# Mutating a minibinder against an Anaerotruncus YbjN domain-containing protein

Target sequence: MSKSYEAIKQYLDDQEWRYDYREEDEYFIMRMNMQSVDSCTCIIQLKENDDFTVYSIFPLKVAQDKLAAAAEYIARANYGLTIGNFELDFDDGELRYKATAPWKDTPVDPALIDRIVNIGFCMVDRYAPGLLSVLYGNVAPKEAIDKIENSED

Starting binder sequence: QTAAEAEAENQELMRELQQQPEAYYQIFMERYGEFFPGMTKEEFKGMIQFIYENNPPLHRSLMRPLREKVRERQ

A model of the two together, with the target as the first chain:
Amino acid sequence: MSKSYEAIKQYLDDQEWRYDYREEDEYFIMRMNMQSVDSCTCIIQLKENDDFTVYSIFPLKVAQDKLAAAAEYIARANYGLTIGNFELDFDDGELRYKATAPWKDTPVDPALIDRIVNIGFCMVDRYAPGLLSVLYGNVAPKEAIDKIENSED
Amino acid sequence: QTAAEAEAENQELMRELQQQPEAYYQIFMERYGEFFPGMTKEEFKGMIQFIYENNPPLHRSLMRPLREKVRERQ
Repeated sequence: MSKSYEAIKQYLDDQEWRYDYREEDEYFIMRMNMQSVDSCTCIIQLKENDDFTVYSIFPLKVAQDKLAAAAEYIARANYGLTIGNFELDFDDGELRYKATAPWKDTPVDPALIDRIVNIGFCMVDRYAPGLLSVLYGNVAPKEAIDKIENSED
Repeated sequence: QTAAEAEAENQELMRELQQQPEAYYQIFMERYGEFFPGMTKEEFKGMIQFIYENNPPLHRSLMRPLREKVRERQ
């Protein structure tokens, strides 16, 4: 098992997360509770060179007629982000947050694992209300982003 | 959960909304109202119906926190 596998497993066990590991595809999967909507799916995908990627998947598929609006929304959200970014799959409408930790030749640090896992979940939770207003409330993407980013203390 | 269990949950969430639409609307507007300026109760109900019909997983994810808050005020 890789260095990243053992470190991530230890982290998840120490935090008492309930997760599954998919050995063939080499990823951990769990549900993360949110405040904006019930939960999102978190996937920790093992990569080559002990890198790992955390996907936090928003619990919806964007309808084909809303892809352009959703794309503008996440482009505006991404511009201000420090770690990771939202992605939209134009073929099936999946919207997710992606953050990658490039660990080649560096010591394993559970604090980094914790940060990458929580950043994705927190970003999905933060931006979900504005996204819903764009998709279902006919709110312009810029307007929705402005409300989220201007209401923060 | 199974597909059948998930659909039963969606139907129950819709029944609870239909029984207490004002309570759900008030909770929704407290939580999300700044993102839906001027939304009326009827527009809210229509939006939830549309989400239920077109995105059942989102319907469950949105409605569960609302139901929790409605039940807390009961």

The site on this YbjN domain-containing protein combines a helical surface, including P129, L132, Y136 and K147, with loops that include Q35–D38 and P59–K61. All structures and binding changes here come from computation, and none has been checked by experiment.

Each variant is built from and compared with the parent, the best design so far.

## R31H and N55F

Problem: Binder R31 hydrogen-bonds to the backbone of target Q35, while loop residue N55 grazes target L60, K61 and Y136. Do R31H and N55F together strengthen or weaken the complex?

Solution: They are predicted to weaken it greatly and are dropped. No reliable pose emerges, and neither mutation can be blamed alone.

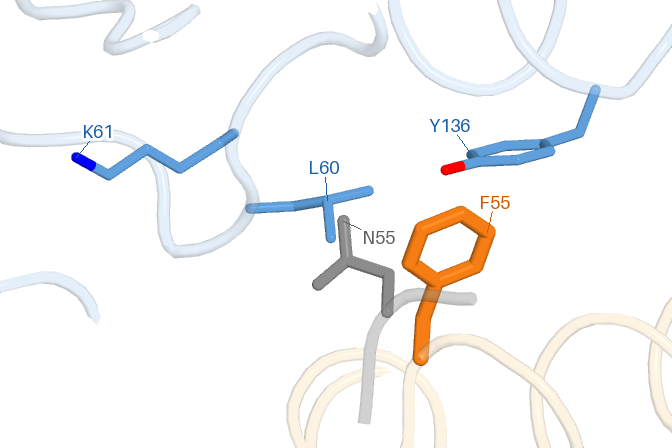
N55F beside target L60, K61 and Y136, with the old side chain gray, the new one orange and target residues blue. Each close-up shows one of several predicted models, with close polar atoms joined by dashes; the text follows the consensus of the predictions, so the two can differ.

## F35R

Problem: F35, in binder helix 2, rests against target P129, G130, K147 and I148. How does F35R alter recognition of the target?

Solution: Predicted recognition worsens sharply, so F35 stays. The pose is uncertain, but arginine probably sacrifices nonpolar packing and brings positive charge near target K147.

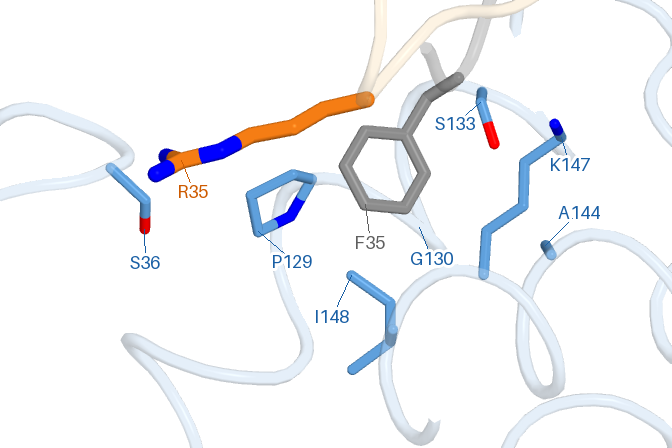
F35R among target P129, G130, K147 and I148.

## S61D

Problem: S61, in binder helix 4, shares a backbone hydrogen bond with target D38. Would the S61D variant be expected to bind less well than the parent?

Solution: Yes, weaker binding is predicted, and the parent stands. The binder cannot be placed confidently, though repulsion between aspartate and target D38 is a plausible cause.

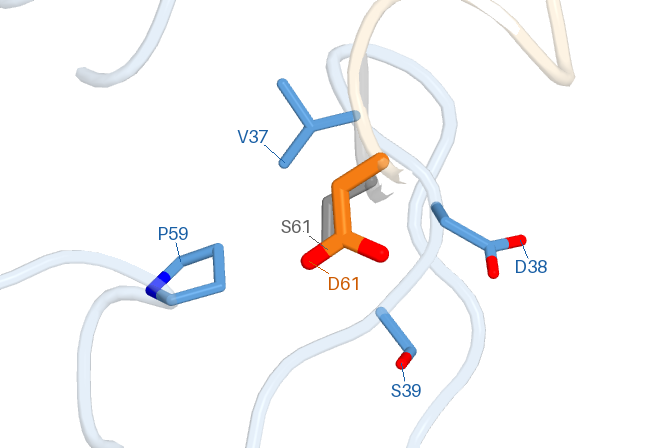
S61D near target V37, D38 and P59.

## N55I

Problem: Binder N55 lies at the fringe of target L60, K61 and Y136. Does N55I strengthen or weaken the complex?

Solution: It greatly weakens the modelled complex and is discarded. No dependable pose shows why; a branched, nonpolar side chain may suit this loop poorly.

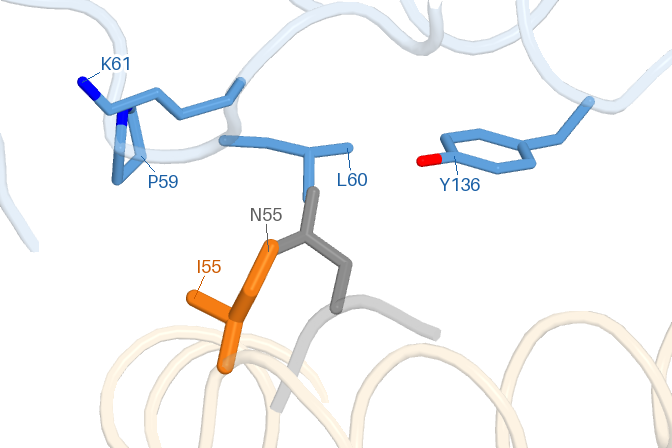
N55I near target L60, K61 and Y136.

## L62F

Problem: L62, in binder helix 4, has no consistent target contact. How does L62F alter recognition?

Solution: Computed recognition worsens, so leucine remains. The binding geometry is unresolved, and contacts do not explain the loss.

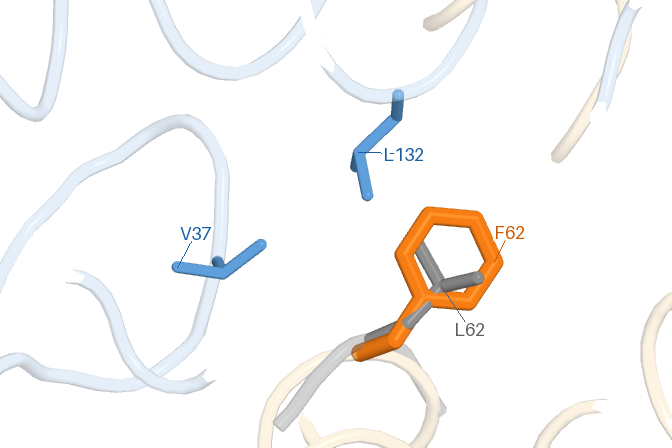
L62F with target V37 and L132.

## L58Y

Problem: L58, in binder helix 4, nestles against target L60, L132 and Y136. Would weaker binding be expected from L58Y?

Solution: Yes, weaker binding is expected, and L58 stays. No clear pose results, but tyrosine may be too large or too polar for this hydrophobic patch.

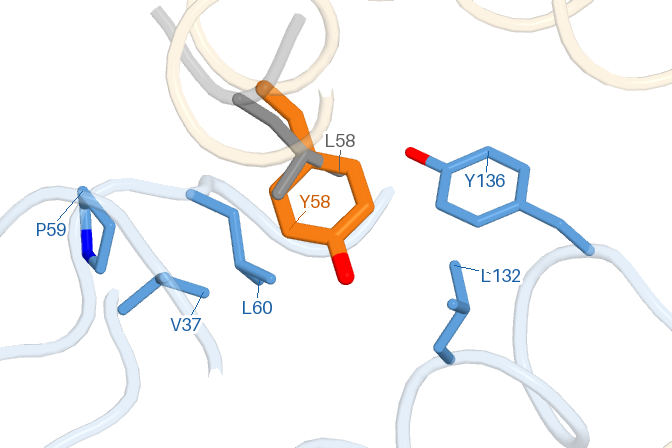
L58Y among target L60, L132 and Y136.

## F35L and N55L

Problem: Binder F35 covers target P129, G130, K147 and I148, while binder N55 brushes target L60, K61 and Y136. Do F35L and N55L strengthen or weaken the complex?

Solution: They weaken it severely in the prediction, and neither is kept. With no trustworthy pose, the cause could be the lost aromatic ring, the lost loop amide or both.

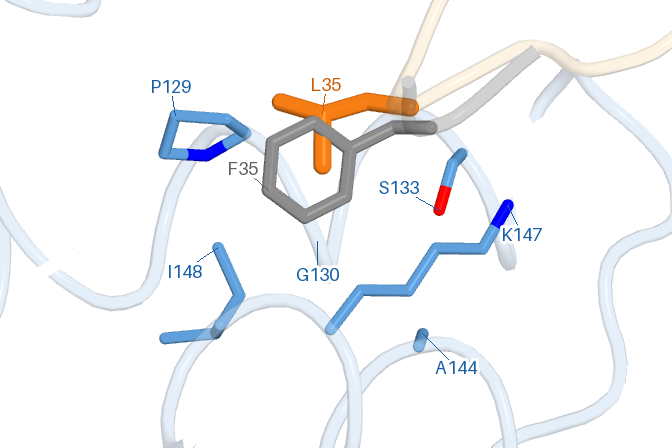
F35L among target P129, G130, K147 and I148.

## S61A

Problem: Binder S61 meets target D38 backbone to backbone. How does S61A, which removes its hydroxyl, alter recognition?

Solution: Predicted recognition improves greatly, and this variant becomes the parent. A61 keeps the hydrogen bond and adds packing against target P59. A small nonpolar group probably fits beside that proline better than either serine or aspartate.

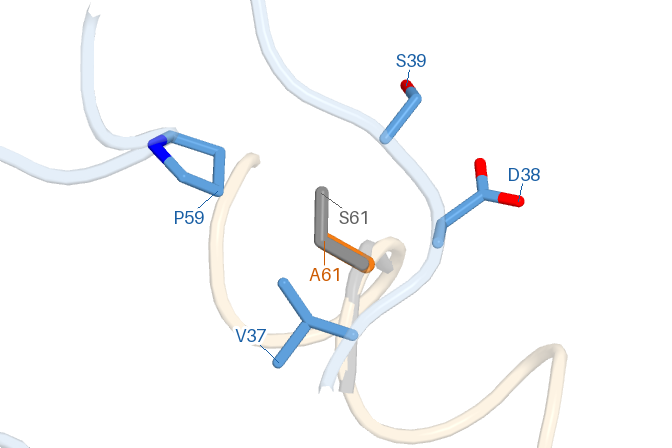
S61A near target V37, D38 and P59.

## Q11E

Problem: Q11, in binder helix 1, makes no lasting contact with the target. Is the Q11E variant predicted to bind less well than the parent?

Solution: No, comparable binding is expected, and Q11 stays. Glutamate also finds no partner on the target.

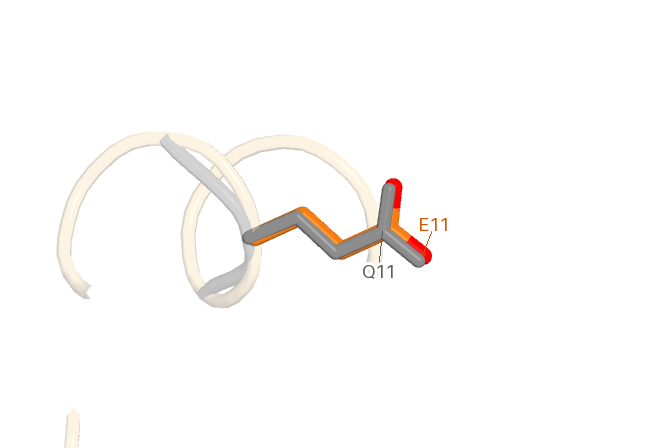
Q11E, with no target residue close enough to draw.

## N55Q

Problem: Binder N55 only skims target L60, K61 and Y136. Does N55Q strengthen or weaken the complex?

Solution: It is predicted to strengthen it greatly and joins S61A in the parent. Q55 hydrogen-bonds to the backbone of target K61. The extra methylene probably brings the amide within reach, allowing a bond that phenylalanine, isoleucine and leucine side chains cannot make.

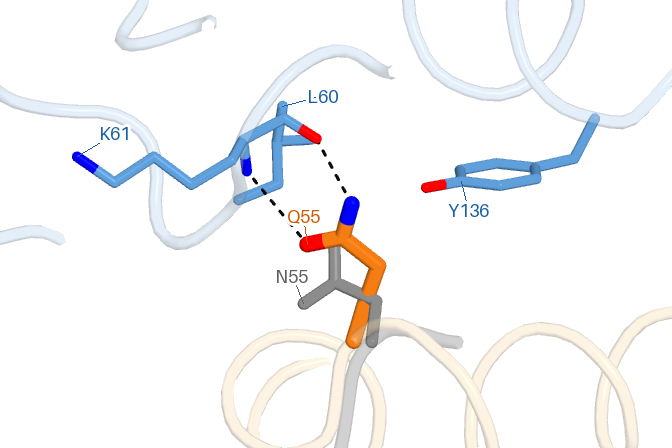
N55Q beside target L60, K61 and Y136.

## F36T and F50W

Problem: Binder loop residue F36 lies against target L132, S133 and G137, and F50, in binder helix 3, against target Y136. How do F36T and F50W alter recognition?

Solution: Modelled recognition becomes much worse, so both are dropped. The pose is unreliable. Threonine may leave a gap or tryptophan may crowd the interface, but the effects cannot be separated.

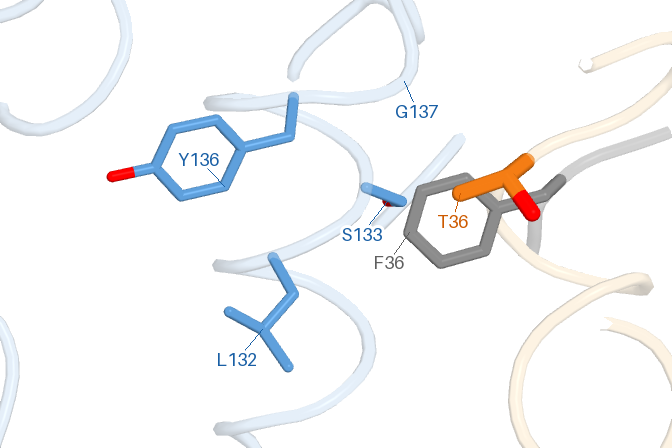
F36T near target L132, S133, Y136 and G137.

## E34D and F50Y

Problem: The backbone of E34, in binder helix 2, hydrogen-bonds to target K147, and binder F50 touches target Y136. Would weaker binding be expected with E34D and F50Y?

Solution: No, similar binding is predicted, and the parent stands. Both contacts survive these conservative mutations. Added packing of binder Q55 and L58 along target P59–K61 brings no evident benefit.

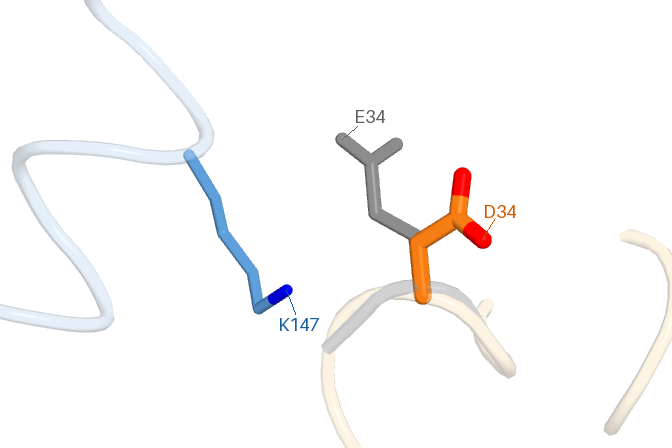
E34D beside target K147.

## P37E and P65N

Problem: Binder loop residue P37 grazes target E143 and K147, while P65, in binder helix 4, rests on target V37 and D38. Do P37E and P65N strengthen or weaken the complex?

Solution: They are predicted to do neither and are not kept. E37 forms a salt bridge with target K147. N65 hydrogen-bonds to the backbone of target Q35 and retains contact with target V37, but not D38. The new polar bonds may merely repay the cost of displacing water.

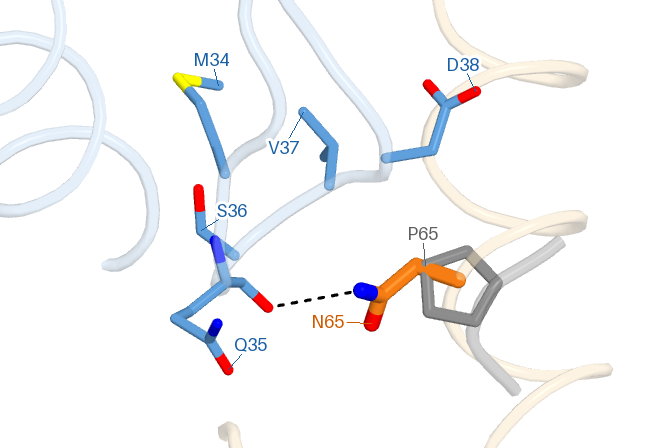
P65N beside target Q35, V37 and D38.

## E34I

Problem: Binder E34 hydrogen-bonds to target K147 through its main chain. How does E34I alter recognition?

Solution: Computed recognition is essentially unchanged, so E34 stays. Isoleucine makes the same bond, presumably because it requires no particular side chain.

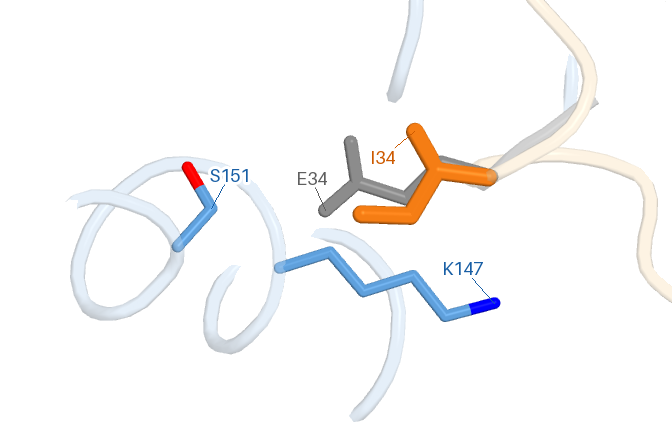
E34I near target K147 and S151.

## P37Y

Problem: Binder P37 scarcely reaches target E143 and K147. Would the P37Y variant be expected to bind less well than the parent?

Solution: No, comparable binding is predicted, and proline remains. Tyrosine makes no persistent target contact, so its ring apparently goes unused.

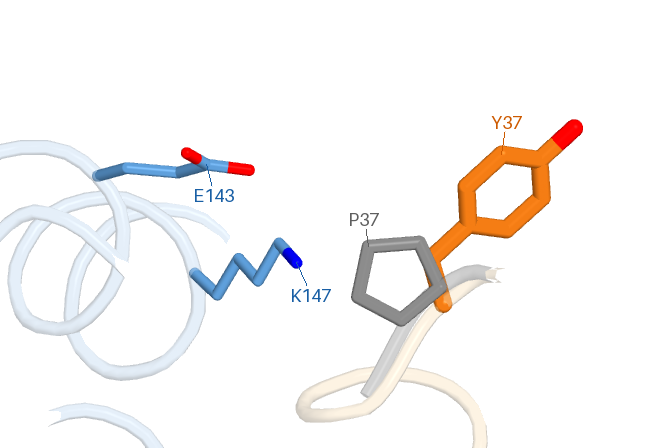
P37Y near target E143 and K147.

## E34L and L58I

Problem: Binder E34 has its backbone bond to target K147. Binder L58 shares a backbone bond with target P59 and packs against target L60, L132 and Y136. Do E34L and L58I strengthen or weaken the complex?

Solution: They weaken the modelled complex and are discarded. L34 keeps its bond and adds packing against target K147. I58 touches target P59, L60 and L132 but loses the backbone bond and target Y136, while binder A61 and P65 also lose packing. Isoleucine's branching may displace helix 4, although L58I is not tested alone.

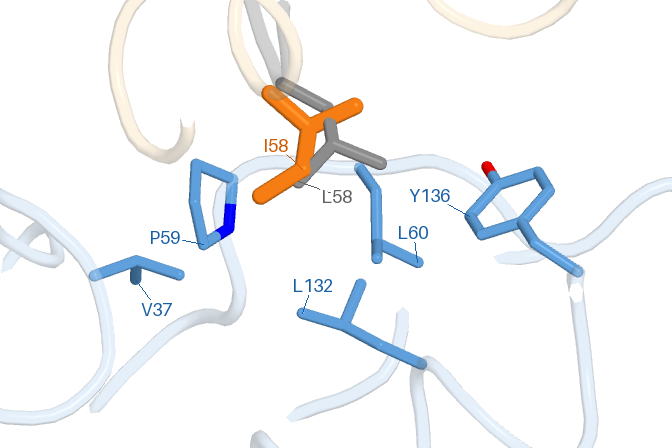
L58I among target P59, L60, L132 and Y136.

## Y32F and P57Q

Problem: Y32, in binder helix 2, hydrogen-bonds to the backbone of target S36 and leans on target P129. P57, in binder helix 4, just brushes target P59. How do Y32F and P57Q alter recognition?

Solution: Predicted recognition improves, and both enter the parent. F32 loses the hydrogen bond but still meets target P129, while Q57 settles against target P59. Better packing or no longer having to bury a hydroxyl could explain the gain; neither mutation can be credited alone.

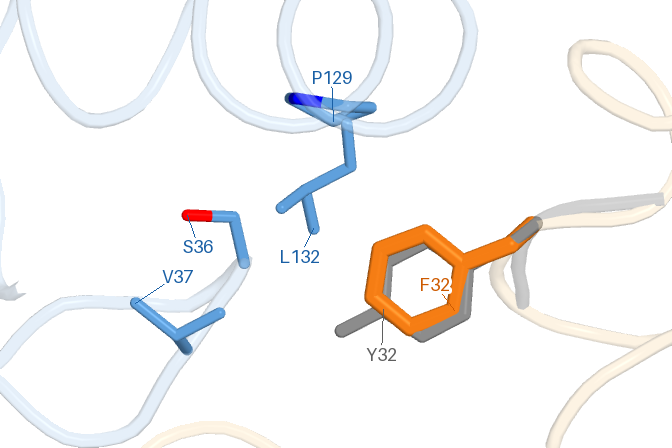
Y32F near target S36 and P129.

## Q57E

Problem: Binder Q57 rests against target P59. Is weaker binding predicted for Q57E?

Solution: No, comparable binding is expected, and Q57 stays. E57 keeps the packing and adds a salt bridge to the target's R31, perhaps too exposed to water to contribute much.

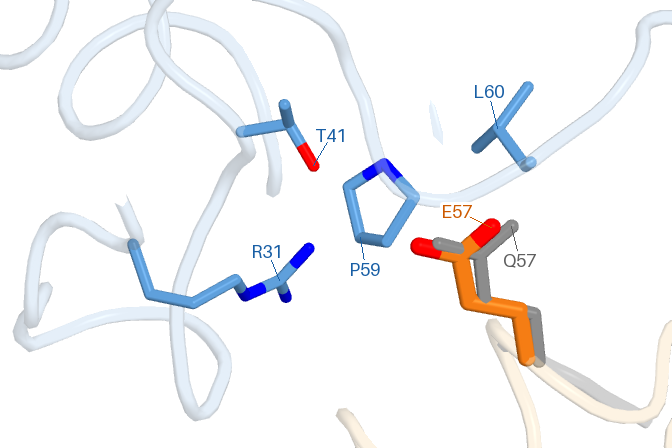
Q57E near target R31 and P59.

## Q11R

Problem: Binder Q11 has no regular partner on the target. Does Q11R strengthen or weaken the complex?

Solution: It is predicted to do neither, and the parent stands. Like glutamate, arginine makes no stable target contact, suggesting that charge matters little here.

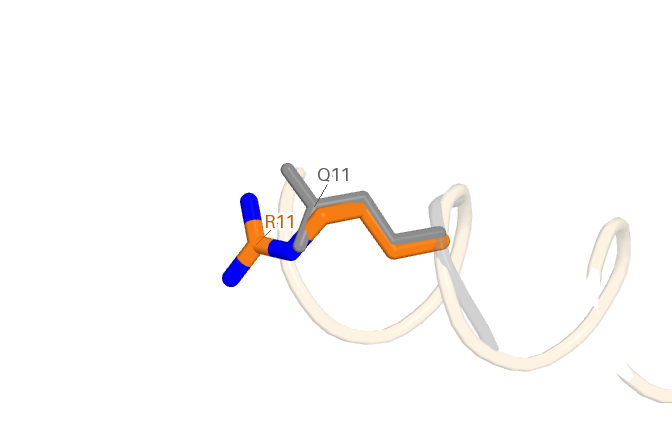
Q11R, with no target residue near enough to show.

## What this target wants from a binder

The best design overall carries Y32F, N55Q, P57Q and S61A, and is predicted to bind far better than the start, with a confidently modelled interface.

Final sequence: QTAAEAEAENQELMRELQQQPEAYYQIFMERFGEFFPGMTKEEFKGMIQFIYENQPQLHRALMRPLREKVRERQ

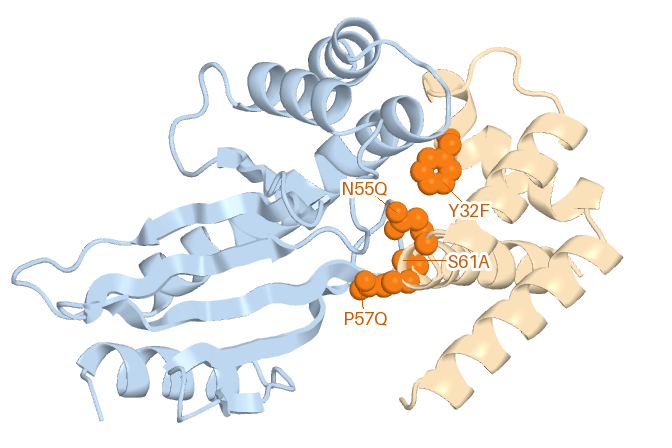
The final complex, with the target pale blue, the binder pale orange and side chains that differ from the start as orange spheres.

The predictions favor a hydrophobic core: binder F32, F35 and F36 on the target's helical surface, binder M47, F50 and I51 around target Y136, and binder L58 against target L60, L132 and Y136.

Along the target's loops, they favor a small nonpolar alanine at binder position 61, and a glutamine at 55 that reaches the backbone of target K61. Binder R31, L58 and A61 also bond to the target's backbone, Q57 and P65 add packing, and R64 pairs with target D38. Binder positions 11, 34 and 37 appear tolerant, and extra salt bridges from 37 or 57 show no clear predicted gain.

The predictions argue against arginine at binder position 35, isoleucine at 55, tyrosine at 58, aspartate at 61 and phenylalanine at 62. Paired mutations suggest, less certainly, avoiding smaller residues at 35 and 36, other nonpolar residues at 55, and isoleucine at 58.